# Designing a minibinder against a protein from Oceanihabitans sediminis

The target is the glucosamine inositolphosphorylceramide transferase 1 N-terminal domain-containing protein of Oceanihabitans sediminis, possibly represented here by a single domain.

Target sequence: MQSLKPIKLPKDEFWADPFLFPYKGEAYVFFEIYSYKTKLGKISCGRIQNNEIVEVQDILDFDYHLSYPFIFEEDDSIFMIPETSDNNQVEIYKCESFPNKWSLYATAFEGEKIVDTSYYKDENGQRWLFLNKAFGEHSSNLYIYKIDSLKLNKIETHKKNPVIIDTRLAKMQVRFSI

Starting binder, 75 residues: MSERLYRVLRRMYQAMAKAELFGPVIEETYDLSSLSEEEQIERRSLAKAYKAGGYAISGAELKDNKATIRFEKQN

Predicted starting complex, target first:
Amino acid sequence: MQSLKPIKLPKDEFWADPFLFPYKGEAYVFFEIYSYKTKLGKISCGRIQNNEIVEVQDILDFDYHLSYPFIFEEDDSIFMIPETSDNNQVEIYKCESFPNKWSLYATAFEGEKIVDTSYYKDENGQRWLFLNKAFGEHSSNLYIYKIDSLKLNKIETHKKNPVIIDTRLAKMQVRFSI
Amino acid sequence: MSERLYRVLRRMYQAMAKAELFGPVIEETYDLSSLSEEEQIERRSLAKAYKAGGYAISGAELKDNKATIRFEKQN
């Protein structure tokens, strides 16, 4: 059994939320680096080579908290939806030069604290956003929306929001929390 | 709601149930040749649970187009 080589973390950092992205034959990982000094997360990227993450560099580093870098490809472009609830909106970024140059592509839900936004394009070509709206300290409800494009010009709420997940198919009902 | 969309939603909730594992080390392995949007969404749910449990990224390995990420509980 092959064992992993430990990453030597700086004392004042916590690394979390890895999202893998294969690109041109290399295995990239996008993740949060949380600083105990600033109490903010930033998005960083590195390349997995053998038993280590190499070429770690900052991707998005703002004066508000960033986490959960949901990265995906659509129509030969690369996009990222980090969690930006600390900035009271959903933000979609488009890659201008992989892996380190990104620009704000679209915003939505301005004024709302939205967590855990994900994107899915189904077998019929319908585009969906999945997101959570927090209620209190330890709970949130899942919402889904139909969208026309990643520019977010038209957003249609699902008739059954907040979505009720059939608990018979899961071991127990689980509410999202941090 | 399409069958695939329903399956994605179910996977999200099942990933949260898996996060009840409480060992000092967790390892997750991903086949890079078959990553899907469904898997990316499921991984977001798992990463949320690991972060809430105090598990930090502590290692990574690439072998035969499979990436393994190691998480260790911090305290």
């Amino acid at each position: 059994m092959q064992s992993l080589k430990p990453i030597k973390l700086p004392k004042d950092e916590f690394w979390a939320d890895p999202f893998l992205f294969p690109y041109k034959g290399e295995a990239y990982v996008f993740f949060e680096i949380y600083s105990y000094k600033t109490k903010l997360g930033k998005i960083s990227c590195g390349r997995i080579q053998n038993n280590e993450i190499v070429e770690v560099q900052d991707i998005l580093d703002f004066d508000y908290h960033l986490s959960y870098p949901f990265i995906f490809e659509e129509d030969d472009s690369i996009f990222m939806i980090p969690e930006t609830s600390d900035n009271n909106q959903v933000e979609i970024y488009k890659c201008e030069s992989f892996p380190n140059k990104w620009s704000l592509y679209a915003t939505a839900f301005e004024g709302e604290k939205i967590v855990d936004t994900s994107y899915y394009k189904d077998e019929n070509g319908q585009r969906w956003l999945f997101l959570n709206k927090a209620f209190g300290e330890h709970s949130s409800n899942l919402y889904i929306y139909k969208i026309d494009s990643l520019k977010l010009n038209k957003i249609e709420t699902h008739k059954k929001n907040p979505v009720i997940i059939d608990t018979r198919l899961a071991k127990m009902q689980v509410r999202f929390s941090i | 709601m399409s069958e695939r969309l329903y399956r994605v939603l179910r996977r999200m909730y099942q990933a949260m149930a898996k996060a009840e594992l409480f060992g000092p080390v967790i390892e997750e392995t991903y086949d890079l040749s078959s990553l899907s949007e469904e898997e990316q969404i499921e991984r977001r749910s798992l990463a949320k649970a690991y972060k809430a449990g105090g598990y930090a990224i502590s290692g990574a390995e690439l072998k035969d187009n499979k990436a393994t990420i190691r998480f260790e509980k911090q305290n």

The site spans target strands and loops, mixing hydrophobic residues such as L20, F70 and F130 with acidic ones such as D17 and D116. The binder meets it with two helices and three strands. All structures and changes in binding described here come from computation, not measurement. Each variant is compared with the working design, the best one found up to that point.

## Helix 2 near target Y68 and Y120

The R44->K variant is predicted to keep its affinity. In helix 2, arginine lies against target F19, Y68, F70 and D116 and hydrogen-bonds to S118 and the backbone of Y68, I81 and T117. Lysine keeps the aromatic contacts and the S118 bond, and bonds to the D116 backbone instead. Either long, positive side chain apparently serves, and R44 stays.

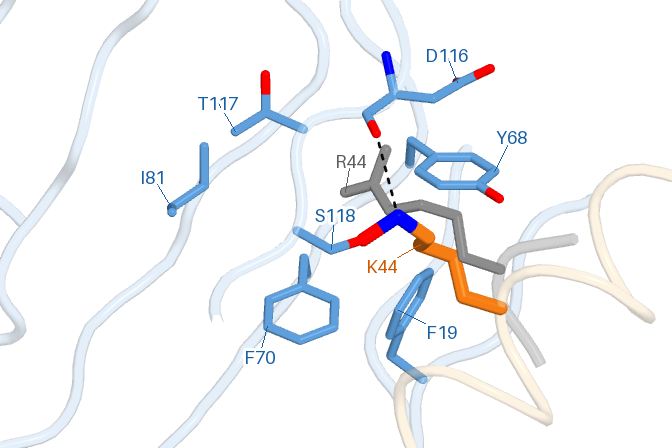
R44->K beside target F19, Y68, F70, D116 and S118, with the old side chain gray, the new one orange and target residues blue. The close-ups each come from a single predicted structure, whose polar contacts are dashed; only those that persist from model to model count as bonds in the text.

In terms of predicted binding, E37->Q is an improvement. Both side chains hydrogen-bond to the backbone of target K121, but glutamine also rests against Y120, and binder I41 now reaches target F130. A neutral amide may settle beside the aromatic ring more easily than a carboxylate. Q37 joins the working design.

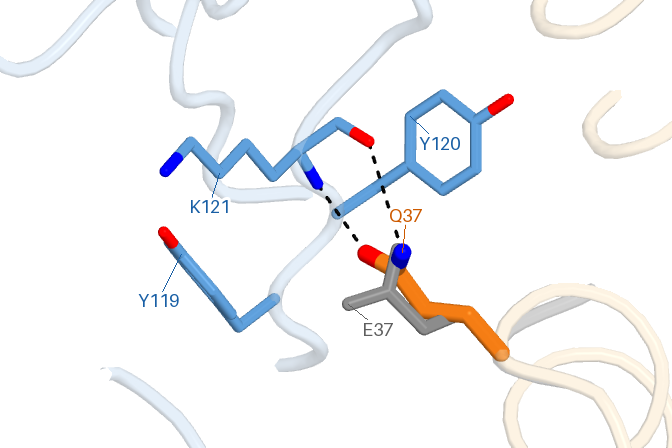
E37->Q with target Y119, Y120 and K121.

## The N-terminal helix and the binder's strands

Once L5->I is made, the binder is expected to grip the target about as tightly as the working design does. Isoleucine keeps this helix 1 position against target W128 and F130 and adds Y120, while binder I41 loses F130. The aromatic patch seems to accept either isomer, and L5 is retained.

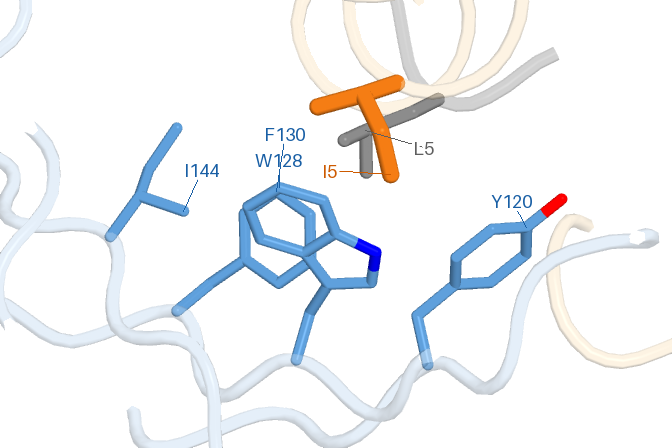
L5->I with target Y120, W128 and F130.

With I69->L, the modelled interaction is preserved. Both residues, on strand 3, contact target P18 and L20, as might be expected of hydrophobic side chains of equal size. I69 remains.

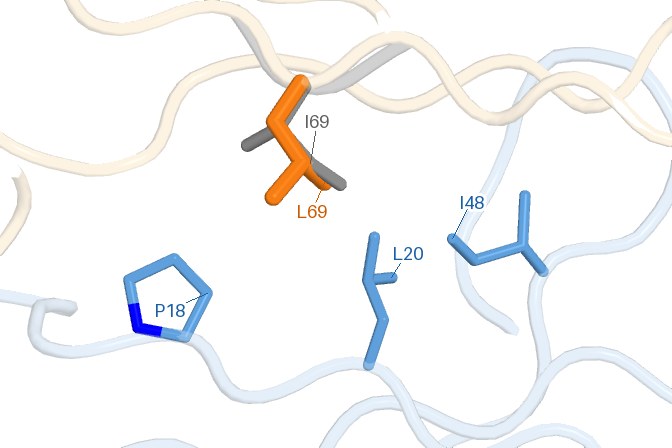
I69->L with target P18, L20 and I48.

Modelled in complex with the target, the R10->L variant seems no different as a binder. Neither side chain makes a lasting target contact from this helix 1 position, which probably explains why losing the charge matters little. The mutation is set aside.

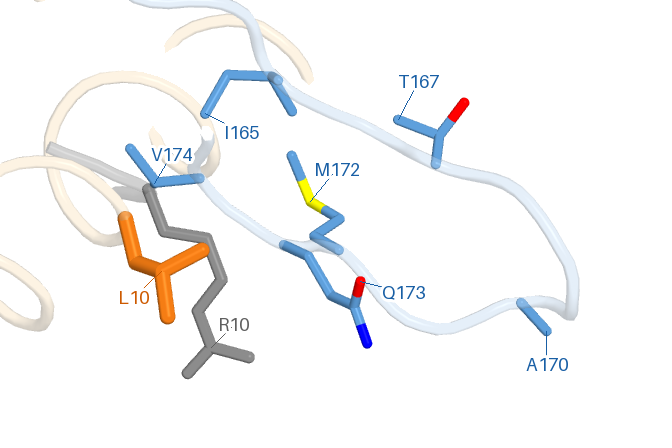
R10->L with target I165, T167, M172 and V174.

The M1->N variant also holds its predicted affinity. The terminal methionine touches target V174, whereas asparagine finds no steady partner. That contact appears dispensable, though M1 stays for want of a gain.

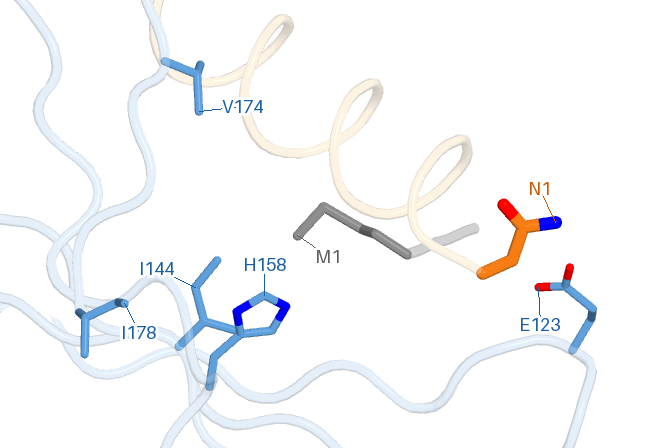
M1->N with target E123, V174 and I178.

For computed binding, A56->N is neither a gain nor a loss. On strand 2, asparagine meets target F14 just as alanine does, although binder Q74 loses its own F14 contact and K51 leaves target A16. There seems to be room for a somewhat larger, polar group. A56 is kept.

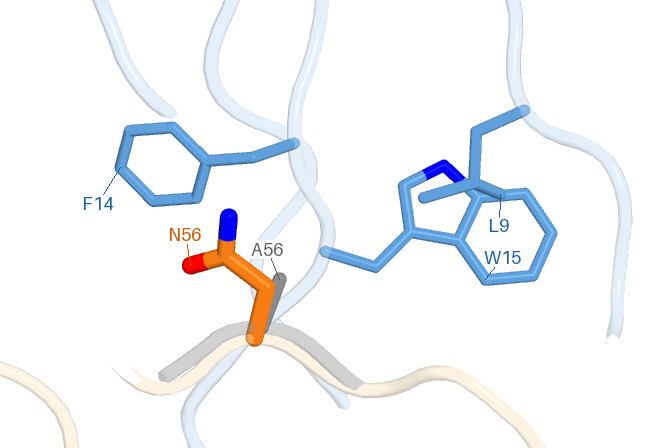
A56->N with target L9, F14 and W15.

## The surface around target L20 and L4

Once R43->Y is made, the binder is predicted to grip more tightly. In helix 2, arginine touches target L20, yet tyrosine has no steady target contact. Along helix 1, binder Y6 gains target F176, and Y13 exchanges I165 for I164 and D166. The local contacts do not explain the gain, which may be indirect. Y43 is carried forward alongside Q37.

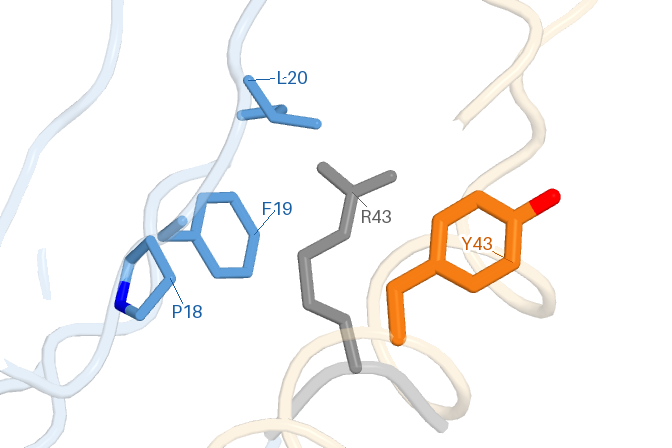
R43->Y with target P18, F19 and L20.

With A67->E, the modelled interaction is severely undermined. Alanine, on strand 3, sits against target L20, while glutamate extends to A27 and I48 as well. This puts a larger, charged group among hydrophobic residues, a likely penalty, and helix 1 loses its Y6 contact with target F176. A67 stays.

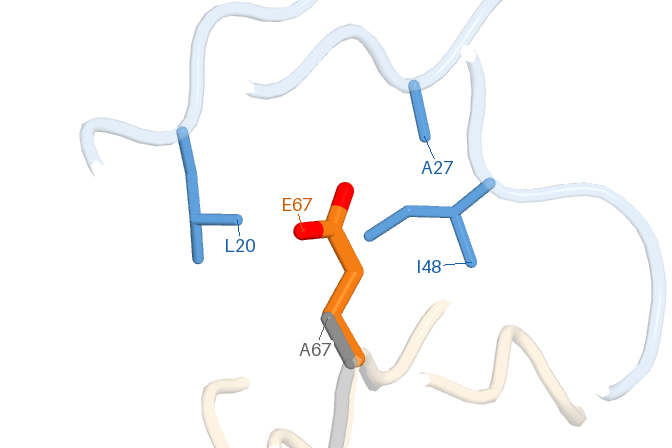
A67->E with target L20, A27 and I48.

In the modelled complex, the E61->Q variant appears to bind much like the working design. Glutamate, on strand 2, touches target L4 and N51. Glutamine keeps L4 and hydrogen-bonds to N51, with no net benefit. The charge seems unnecessary, but E61 is left in place.

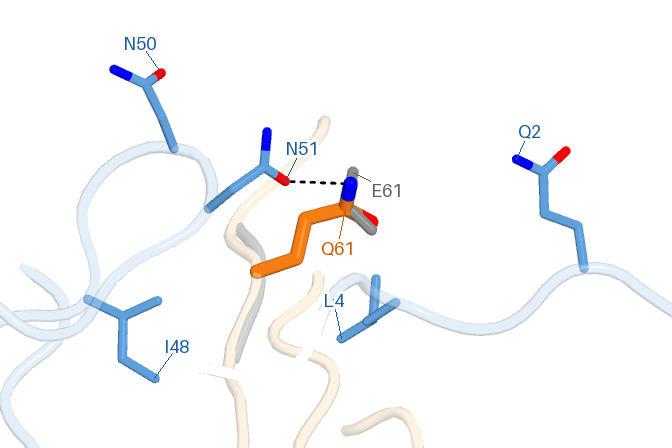
E61->Q with target L4, N50 and N51.

The A67->L variant suffers a large loss of predicted affinity. Leucine keeps alanine's contact with target L20 and adds I48, but binder L9 and Y13 both lose target L142. Since hydrophobic leucine and charged glutamate both fare badly, bulk is the likelier shared problem, perhaps by disturbing how the binder seats. A67 is again retained.

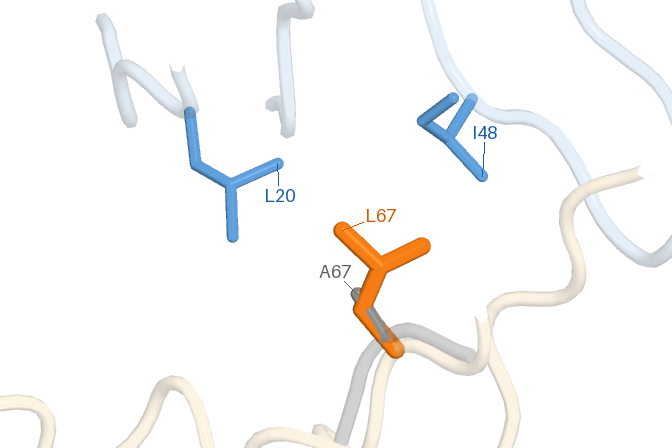
A67->L with target L20 and I48.

## Contacts at target Y120 and N51

In terms of predicted binding, I41->K is a long step backward. Isoleucine, in helix 2, nestles against target F70 and Y120, whereas lysine only grazes Y120. The binder shifts position, and its S2 and R4 lose target E123. A charged side chain is probably a poor substitute for hydrocarbon against these rings, and I41 stays.

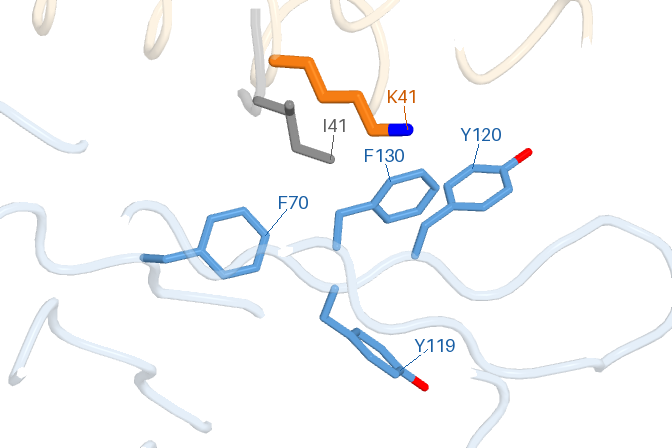
I41->K with target F70, Y120 and F130.

After E61->D, the computed grip is about as tight as before. The shorter aspartate still reaches target L4 and N51. Together with the glutamine result, this suggests a position tolerant of modest changes in length or charge. The working design is unchanged.

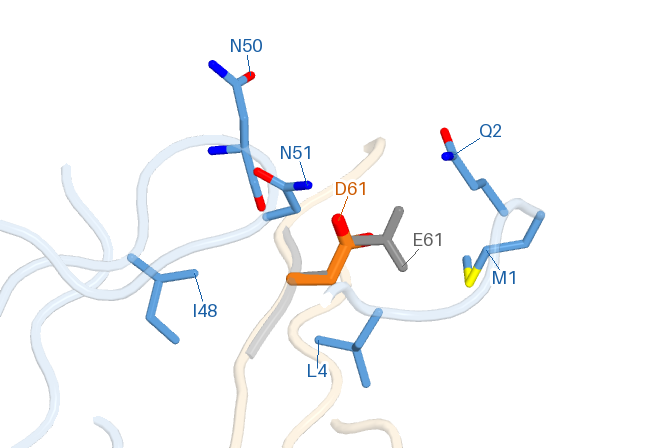
E61->D with target L4, N50 and N51.

## The region around target F14 and D17

Once K51->A is made, the predicted interaction is weakened. Lysine, in helix 2, lies against target A16 and D17 and forms salt bridges with D17 and E32. Alanine merely brushes F14, A16 and D17. The lost charge pairing is the likely cost, and K51 is kept.

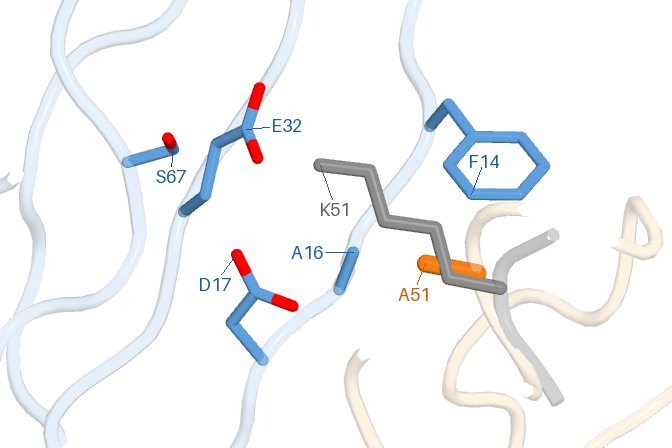
K51->A with target A16, D17 and E32.

Modelled with the target, the K51->I variant appears to be a far weaker binder. Isoleucine retains the contact with target A16 but cannot form the salt bridges, and binder L9 and Y13 lose target L142. Both replacements point to a need for positive charge, and a branched hydrophobic group beside the acids may add a further penalty. K51 remains.

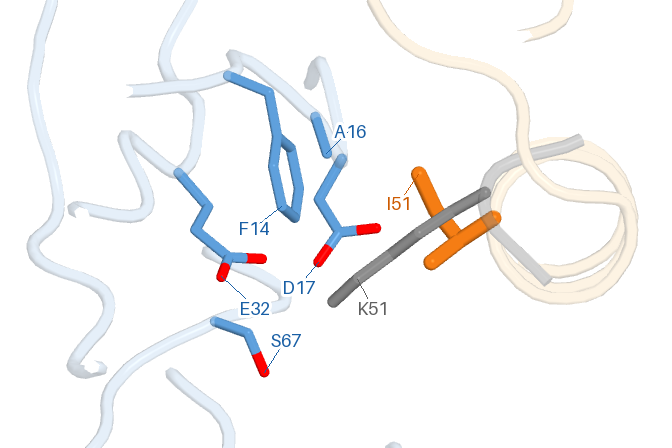
K51->I with target A16, D17 and E32.

The A56->G variant loses much of its predicted affinity. Alanine contacts target F14, but with glycine the binder cannot be placed reliably, so its new contacts are unknown. Because asparagine is tolerated, the position may simply need a side chain, either to meet F14 or to steady strand 2, where neighboring I57 pairs with the backbone of target W15. A56 is retained.

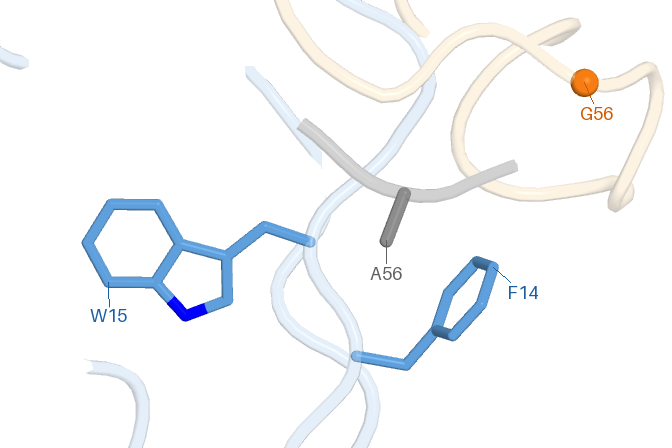
A56->G, laid onto the working design's pose, with target F14 and W15.

## The whole interface

The best design carries E37->Q + R43->Y. It is predicted to bind far better than the starting design, and its interface is modelled with confidence.

Final sequence: MSERLYRVLRRMYQAMAKAELFGPVIEETYDLSSLSQEEQIEYRSLAKAYKAGGYAISGAELKDNKATIRFEKQN

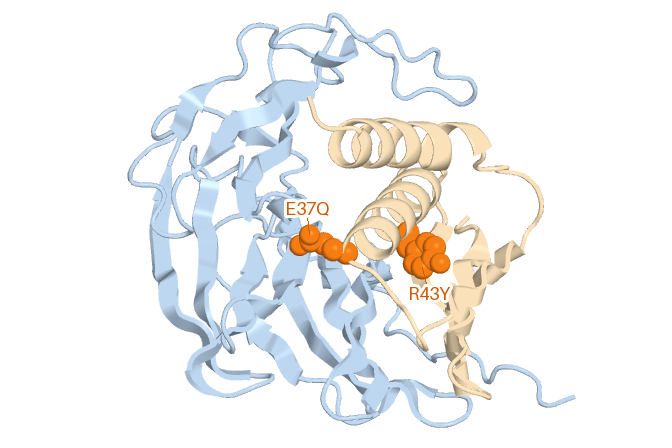
The final complex, with the target pale blue, the binder pale orange and the mutated side chains at 37 and 43 as orange spheres.

The predictions favor a binder whose helix 2 matches each patch of the target in turn: neutral Q37 beside Y120 and the K121 backbone, hydrophobic I41 against F70 and Y120, arginine or lysine at 44 near F19, Y68 and S118, and positive K51 paired with D17 and E32. They also prefer tyrosine to arginine at 43, for reasons that remain unclear.

On the binder's strands, they favor small A67 against target L20 and a side chain at 56 against F14. Leucine or isoleucine suits binder positions 5 and 69, while 1, 10 and 61 tolerate the changes tried. The model also shows binder L9 and Y13 covering target L142, K48 pairing with target E83 and D116, and strand 2 bonding to the target backbone, though these contacts are not probed by mutating the residues that make them. The changes to avoid, on these predictions, are bulk at 67, lysine at 41, loss of the positive charge at 51 and glycine at 56.